# Editing an antibody against a Paenibacillus MarR regulator

The surface this antibody Fv covers spans helices, short strands and connecting loops, where charged and hydrophobic side chains lie close together. It belongs to a MarR family transcriptional regulator from Paenibacillus, possibly just one domain of it. All structures and binding outcomes here are computed, not measured.

Target sequence: MTRNDCTEQQILTLLNGLCNKIHHKFEHCTGISSSRLEILHELCGGIEVKQSMLQKHINIDNAAITRHLKQLEAEGMVTRRKNPDDNRETFVRLSDEGLEKIEGYKIEKENFIRQILKDFDDKEIPILADFLERMKHNISINKEL

Starting antibody: VH: EVQLQQSGAELVKPGASVKLSCTASGFTYTSPYIHWVKQRPEKGLEWIGRIDTQTGKTKYDPKFQDKATITADTSSNTAYLQLSSLTSEDTAVYYCAGLAVDSGYYWGQGTTLTVSS VL: DIQMTQSPASLSASVGETVTITCRASGNALNAVAWYQQKQGKSPQLLVYNANRLADGVPSRFSGSGSGTQYSLKINSLQPEDFGSYYCQHHDPYGWTFGGGTKLEIK

Structure prediction before any mutation:
Amino acid sequence: MTRNDCTEQQILTLLNGLCNKIHHKFEHCTGISSSRLEILHELCGGIEVKQSMLQKHINIDNAAITRHLKQLEAEGMVTRRKNPDDNRETFVRLSDEGLEKIEGYKIEKENFIRQILKDFDDKEIPILADFLERMKHNISINKEL
Amino acid sequence: EVQLQQSGAELVKPGASVKLSCTASGFTYTSPYIHWVKQRPEKGLEWIGRIDTQTGKTKYDPKFQDKATITADTSSNTAYLQLSSLTSEDTAVYYCAGLAVDSGYYWGQGTTLTVSS
Amino acid sequence: DIQMTQSPASLSASVGETVTITCRASGNALNAVAWYQQKQGKSPQLLVYNANRLADGVPSRFSGSGSGTQYSLKINSLQPEDFGSYYCQHHDPYGWTFGGGTKLEIK
């Protein structure tokens, strides 16, 4: 039995559209972009990391992380300081204000996720996650793309 | 190599006070947080408090609020734990822990405090 | 304050086995969970921070996982040097709390 070509191509269109809607709606609903919340989450244990390590863990380009960190710093959410042994390195940690606010953002993120998944049965959610992980895995190991 | 060097063992009488020290060595930047932790035999690890070495602000576990005072001298990269009104319950090993970039926290070797009548 | 309930309190296993130690947080720990190994008479040694970040120099047979209120430390292919006590920690800079510990003994 042949697959439905329209359905398969529609999956990629739906994923792209979903990602765009999530990006746009997430900040409106939670008050913070998903990328900036991911940065805060990586720092939430009161650790200090190099900006380059943070970039690697979050997997975004250098210009994007620099913009996010400057915005977070201007809002008083993070502090940045230069490595005194190497002025090319910047250390980043969460400020006291950032720590206080991250709980609120976490709650809003959970509410947002709950709304996206409201029409799914408890059995369907792990199946959906498995489907998405398989696609992610196939993209990661296929060097010929 | 980066190390936190703690002061030597102390033997003190009940009712006295003691001041323990924790000095960072082996690198040129100041750890932004220094924490103090108590460990008694057969007991787990108990957080006492921390100091933000850049602002001087302290935070304590409520159990230690009236027992402990944490200070820091950034010019010498040294943090201090002062314990007052010592009792046998204060007999323990005391650790300091400092924040290391990309590595979480590194710990000092511990200072044994014995409070004995 | 987020309390950490660690289990089991003690554990015996043979070299080569895989063991798992768990911690339940009384509230959302926001992945600010660390795991330590402590040998008799020594200071705690960091294994994992931020739930799943392996500390420098820690063998890859150690791994951390979890989110929300449930966290675990897994040791694959247990080695003789792995015996000792293990502690989980919520490492929020406003206040640390530790699990009660797990004594791991090698059979």

Numbering is sequential along each chain, and heavy and light denote the antibody's chains. Each mutant is built from and compared with the parent, the best design so far.

## 1. CDR-H2 and CDR-L3

Problem: Do heavy p.Gln54Glu and light p.Asp92Leu compromise predicted recognition of the target?

Solution: Yes, predicted recognition is compromised, and the parent stays. Heavy Gln54 hydrogen-bonds to target Arg93, while light Asp92 only grazes target Leu99. The mutant has no reliable pose, so neither edit can be singled out.

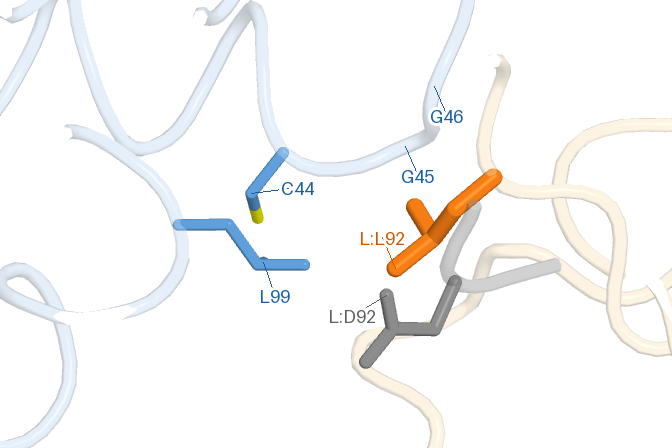
Light p.Asp92Leu beside target Cys44, Gly45, Gly46 and Leu99, with the old side chain gray, the new one orange and target residues blue. In every panel, a dashed line is a polar contact in that particular model; some don't hold up in repeat predictions, and the text doesn't count them.

## 2. CDR-H3

Problem: Would dropping heavy p.Val101Pro from the panel mean missing a better predicted binder?

Solution: No, drop it here; predicted binding declines. Heavy Val101 packs against target Glu48, Val49 and Phe91. Proline restricts the backbone, which may not suit the loop as it stands, but the mutant's placement is too uncertain to tell.

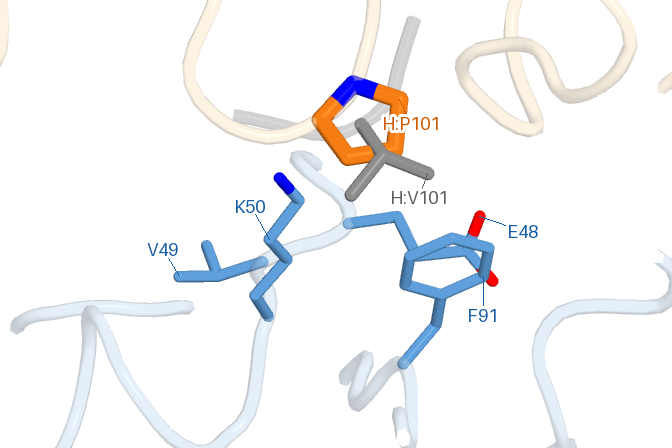
Heavy p.Val101Pro with target Glu48, Val49, Lys50 and Phe91.

## 3. CDR-H1, CDR-H3 and CDR-L3

Problem: Heavy p.Tyr29Gln, heavy p.Asp102Leu and light p.Tyr94Asn: keep or toss?

Solution: Toss; modelled binding worsens. Heavy Tyr29 rests on target Pro84 and Phe91. Heavy Asp102 hydrogen-bonds to the backbone of target Glu48 and Lys50, and light Tyr94 to target Asp96 and Glu100. Without a dependable mutant structure, the damage cannot be traced to any one edit.

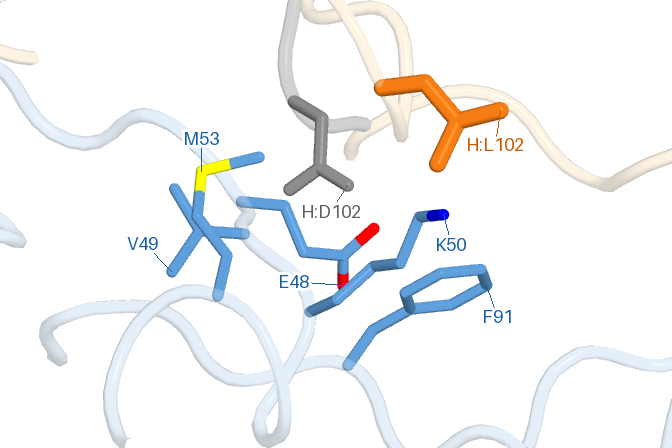
Heavy p.Asp102Leu with target Glu48, Val49, Lys50, Met53 and Phe91.

## 4. CDR-H2 and CDR-H3

Problem: Indicate whether heavy p.Gln54Glu with heavy p.Val101Pro raises, lowers or preserves predicted binding.

Solution: The pair lowers predicted binding, and the starting design remains the parent. Glutamate could in principle pair with target Arg93, which heavy Gln54 hydrogen-bonds, yet it does not rescue the proline. No credible pose emerges.

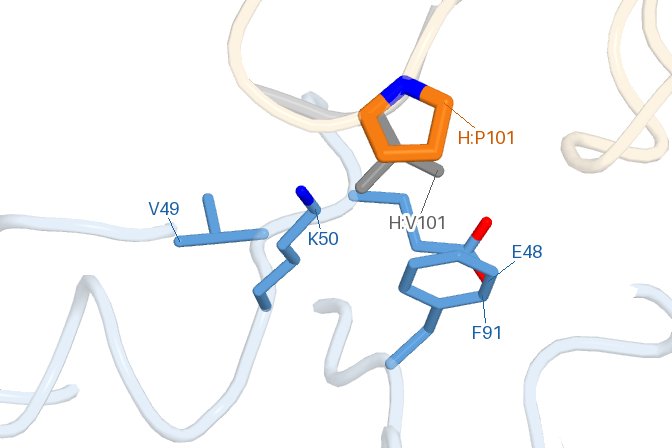
Heavy p.Val101Pro near target Glu48, Val49, Lys50 and Phe91.

## 5. CDR-H1 and CDR-H3

Problem: Do heavy p.Thr28Ser, p.Leu99Ser and p.Val101Pro compromise predicted recognition?

Solution: No, predicted recognition improves, and this mutant becomes the parent. Heavy Ser28 keeps the hydrogen bond to target Asp85 but not threonine's packing. Heavy Ser99 holds target Ile47 and releases Glu48, which heavy Pro32 now meets. Heavy Pro101 retains target Glu48 and Phe91 but loses Val49. Since proline alone is unfavorable, the smaller serines may let it settle, though their roles are not separated.

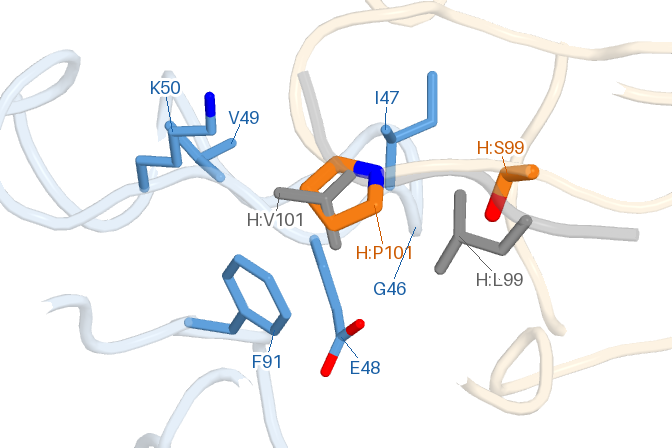
Heavy p.Val101Pro and p.Leu99Ser with target Ile47, Glu48, Val49 and Phe91.

## 6. CDR-L1

Problem: Would leaving out light p.Leu30Phe mean missing a better predicted binder?

Solution: No, it is expected to bind about the same, so the parent stays. Packing on target Lys106 persists, while a backbone hydrogen bond to target His41 gives way to packing against it. The exchange may simply be even.

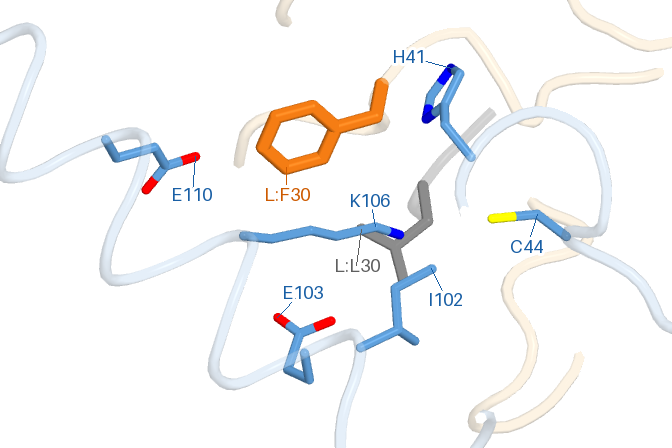
Light p.Leu30Phe with target His41, Cys44, Ile102 and Lys106.

## 7. CDR-H3 and CDR-L3

Problem: Heavy p.Pro101Tyr, heavy p.Asp102Met and light p.Pro93Leu: keep or toss?

Solution: Toss; predicted binding worsens sharply. In the parent, heavy Pro101 and Asp102 lie along target Glu48 to Lys50, and light Pro93 packs on target Gly46 and Leu99. Larger side chains might crowd these sites, but no trustworthy pose is available to check.

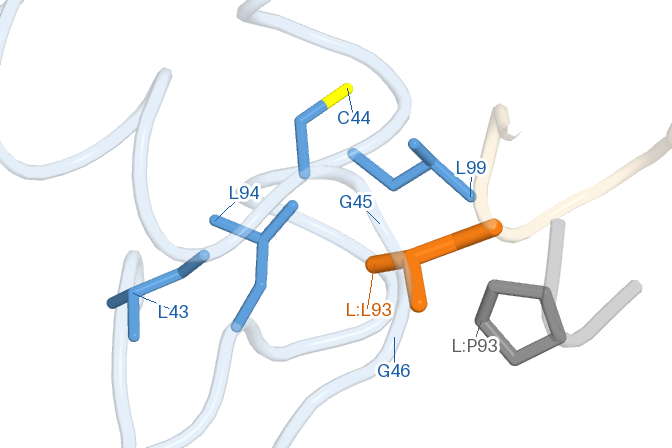
Light p.Pro93Leu with target Cys44, Gly45, Gly46 and Leu99.

## 8. CDR-H1

Problem: Indicate whether heavy p.Tyr33Leu raises, lowers or preserves predicted binding.

Solution: It roughly preserves predicted binding and is not carried forward. In this parent, heavy Tyr33 only brushes target Gly46, Arg93 and Asp96, so there seems little to lose. Leucine still skims Gly46 and Arg93, and heavy Tyr29 gains packing on target Phe91.

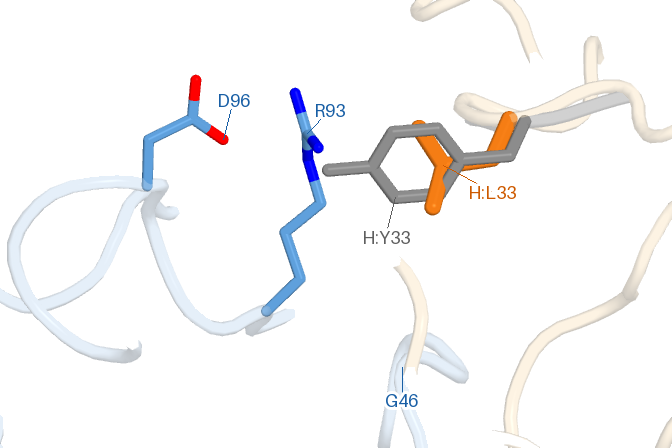
Heavy p.Tyr33Leu with target Gly46, Arg93 and Asp96.

## 9. CDR-H1, CDR-H3 and CDR-L3

Problem: Do heavy p.Ser28Thr, heavy p.Ser103Glu and light p.His91Tyr compromise predicted recognition?

Solution: No, predicted recognition is essentially unaffected, and the parent stays. Heavy Thr28 keeps the bond to target Asp85, and heavy Glu103 just reaches target Ile47. Light Tyr91 packs on target Gly45 without histidine's hydrogen bond to its backbone. Heavy Tyr29 moves from target Pro84 to Glu48 and Phe91, while heavy Pro101 loses target Glu48 and light Tyr49 loses target Ile47. Gains and losses may cancel.

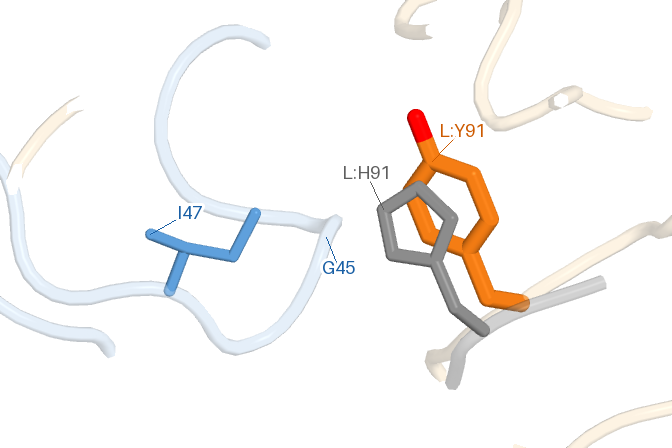
Light p.His91Tyr with target Gly45 and Ile47.

## 10. CDR-H1, CDR-H3 and CDR-L3

Problem: Would dropping the mutant with heavy p.Ser28Thr, heavy p.Ala100Ser and light p.His91Leu mean missing a better predicted binder?

Solution: No, drop it; predicted binding falls steeply, with no convincing pose. The threonine is tolerated in mutant 9, so suspicion falls on the other edits. Heavy Ala100 lightly touches target Ile47 and Glu48. Light His91 packs on and hydrogen-bonds to target Gly45; leucine, unlike histidine or tyrosine, offers neither a ring nor a polar group.

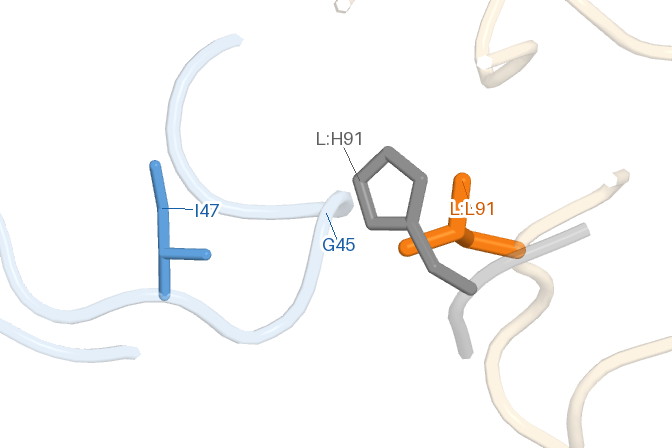
Light p.His91Leu with target Gly45 and Ile47.

## 11. CDR-H1 and CDR-H3

Problem: Heavy p.Pro32Arg and p.Ser99Tyr: keep or toss?

Solution: Toss; modelled binding is far worse. Heavy Pro32 packs against target Glu48 and Arg93, and heavy Ser99 against target Ile47. Both replacements add bulk, and arginine could repel target Arg93. These remain guesses because the mutant cannot be placed reliably.

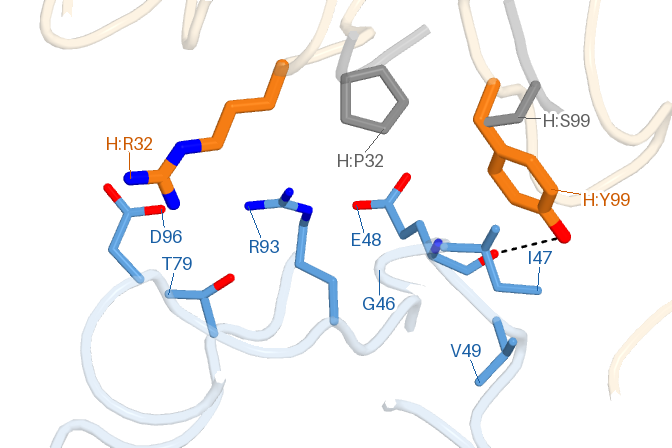
Heavy p.Ser99Tyr and p.Pro32Arg with target Ile47, Glu48, Arg93 and Asp96.

## 12. CDR-H1

Problem: Indicate whether heavy p.Thr30Ile raises, lowers or preserves predicted binding.

Solution: It leaves predicted binding about level, and the parent stays. The backbone hydrogen bond from heavy Thr30 to target Arg81 fades to a glancing touch, while heavy Tyr29 gains packing on target Phe91. That bond appears dispensable, or compensated.

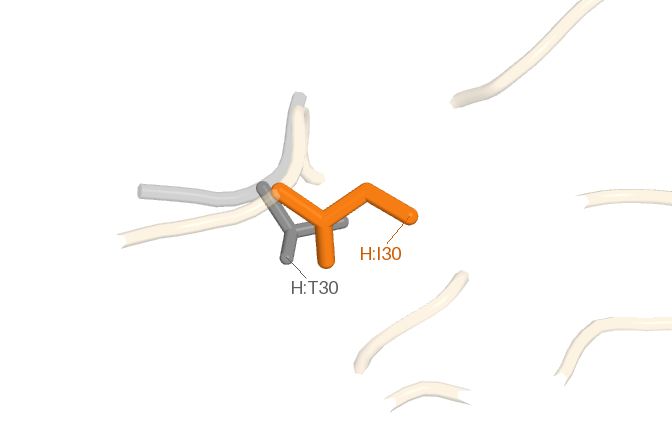
Heavy p.Thr30Ile, with no target residue near enough to be drawn.

## 13. CDR-L3

Problem: Does light p.Tyr94Ser compromise predicted recognition?

Solution: No, predicted recognition improves, making this the new parent. Light Tyr94 has by now lost its starting hydrogen bonds and only packs on target Leu99. Serine hardly touches that residue, so the contacts do not explain the gain.

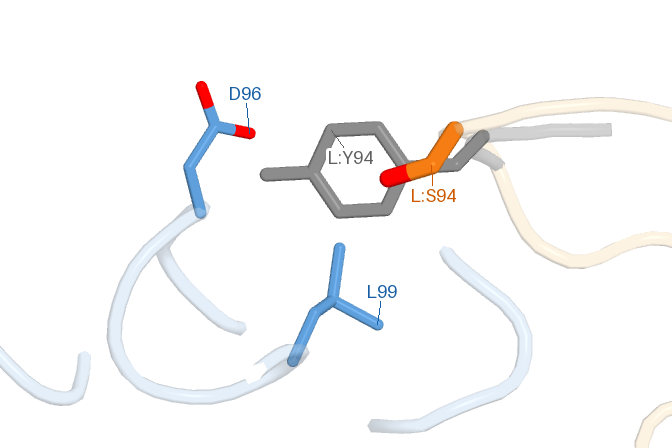
Light p.Tyr94Ser with target Asp96 and Leu99.

## 14. CDR-H3

Problem: Would omitting heavy p.Gly104Pro mean missing a better predicted binder?

Solution: No, drop it; predicted binding declines. Heavy Gly104 grazes target Ile47, whereas proline makes no lasting contact, and heavy Pro101 slides from target Glu48 to Val49. The loop may need a backbone shape that glycine allows and proline forbids.

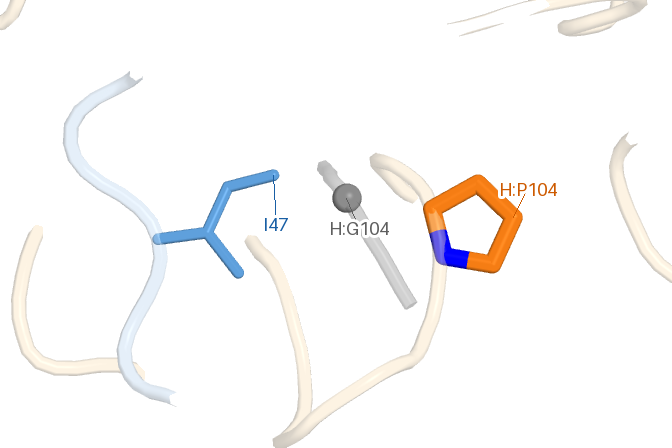
Heavy p.Gly104Pro with target Ile47.

## 15. CDR-H3 and CDR-L3

Problem: Heavy p.Ala100Lys and light p.Asp92Leu: keep or toss?

Solution: Keep; predicted binding improves, and this mutant becomes the parent. Light Leu92 packs on target Cys44 and Leu99, a hydrophobic spot that aspartate scarcely reaches. Heavy Lys100, like alanine, only skims target Ile47 and Glu48. Heavy Tyr29 leaves target Pro84 to pack on and hydrogen-bond to Glu48, which heavy Pro101 releases. The leucine's packing is a plausible cause, but it is never tested alone and also appears in the unfavorable mutant 1.

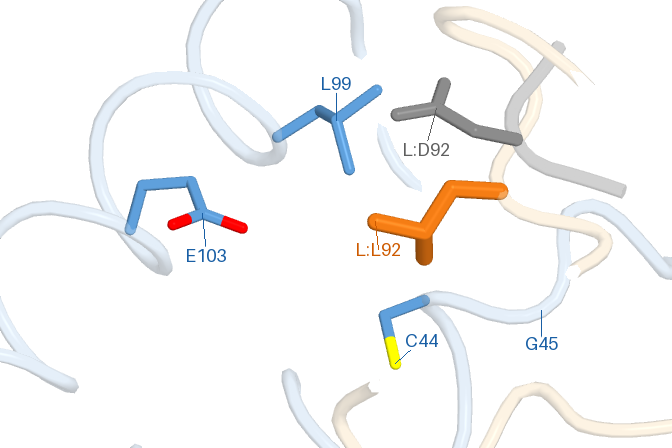
Light p.Asp92Leu with target Cys44, Gly45, Leu99 and Glu103.

## 16. CDR-H3 and CDR-L3

Problem: Indicate whether heavy p.Asp102Ser with light p.Pro93Arg raises, lowers or preserves predicted binding.

Solution: The pair greatly lowers predicted binding, so the parent stays. Heavy Ser102 keeps the hydrogen bonds to the target backbone but loses packing on target Val49 and Lys50. Light Arg93 gives up target Leu99, gaining a salt bridge to target Asp96 and a hydrogen bond to the backbone of target Leu94, but it sits near the like-charged target Arg93. Lost packing and repulsion may outweigh the new bonds.

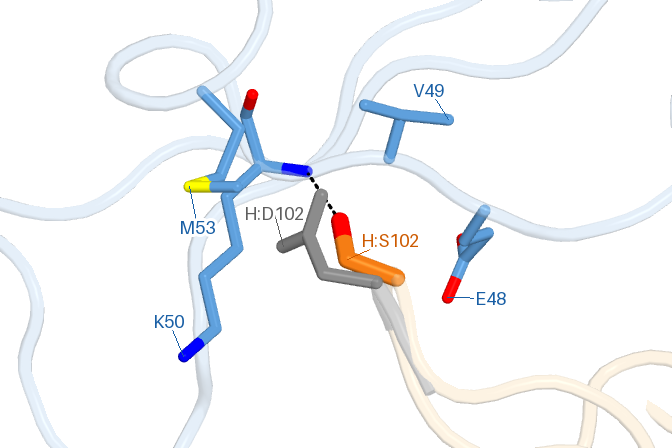
Heavy p.Asp102Ser with target Glu48, Val49, Lys50 and Met53.

## 17. CDR-H1 and CDR-L3

Problem: Do heavy p.Tyr29Phe and light p.Leu92Gly compromise predicted recognition?

Solution: Yes, predicted recognition is compromised, and the parent stays. Heavy Phe29 lacks tyrosine's hydroxyl and loses both target Glu48 and Phe91. Light Gly92 has no side chain to pack on target Cys44 and Leu99, and heavy Ser28 loses its bond to target Asp85. A new salt bridge from heavy Lys59 to target Asp96 apparently cannot compensate. Either edit could be responsible.

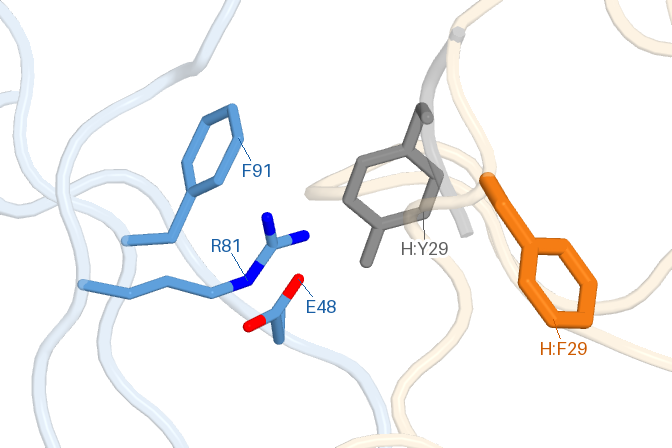
Heavy p.Tyr29Phe with target Glu48, Arg81 and Phe91.

## What the predictions favor

Mutant 15 is the best design, carrying heavy p.Thr28Ser, p.Leu99Ser, p.Ala100Lys and p.Val101Pro with light p.Asp92Leu and p.Tyr94Ser. It is predicted to bind far better than the start, though its modelled interface is only moderately certain.

Final antibody: VH: EVQLQQSGAELVKPGASVKLSCTASGFSYTSPYIHWVKQRPEKGLEWIGRIDTQTGKTKYDPKFQDKATITADTSSNTAYLQLSSLTSEDTAVYYCAGSKPDSGYYWGQGTTLTVSS VL: DIQMTQSPASLSASVGETVTITCRASGNALNAVAWYQQKQGKSPQLLVYNANRLADGVPSRFSGSGSGTQYSLKINSLQPEDFGSYYCQHHLPSGWTFGGGTKLEIK

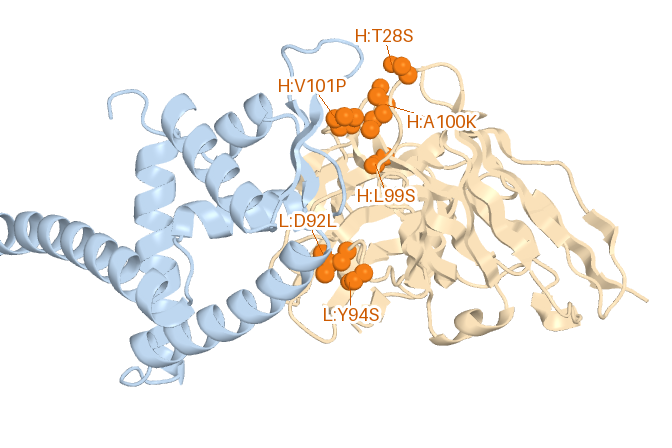
The final complex, with the target pale blue, the antibody pale orange and side chains that differ from the start as orange spheres.

The predictions favor a close fit along target Gly45 to Lys50. Light His91 hydrogen-bonds to the backbone there, although tyrosine is tolerated in one combination. Heavy Asp102 supplies both backbone bonds and packing, and heavy Tyr29 offers a hydroxyl to target Glu48 and a ring to Phe91. Heavy Pro101 is favored only in company, alongside serines at heavy 28 and 99.

Around target Cys44 and Leu99, the models favor nonpolar light Leu92 and Pro93, with a small serine at light 94. Charged target residues meet polar partners: heavy Asp52 and Gln54 for Arg93, heavy Arg50 for Asp96, heavy Ser28 for Asp85 and light Arg53 for Glu42. The single edits at light 30, heavy 30 and heavy 33 make little predicted difference.

The predictions discourage proline at heavy 104. With less certainty, because these edits come in groups, they also discourage replacing heavy Tyr29, Asp102 or light Pro93, putting glutamate at heavy 54, leucine at light 91 or glycine at light 92, and adding bulk at heavy 32, 99 or 101.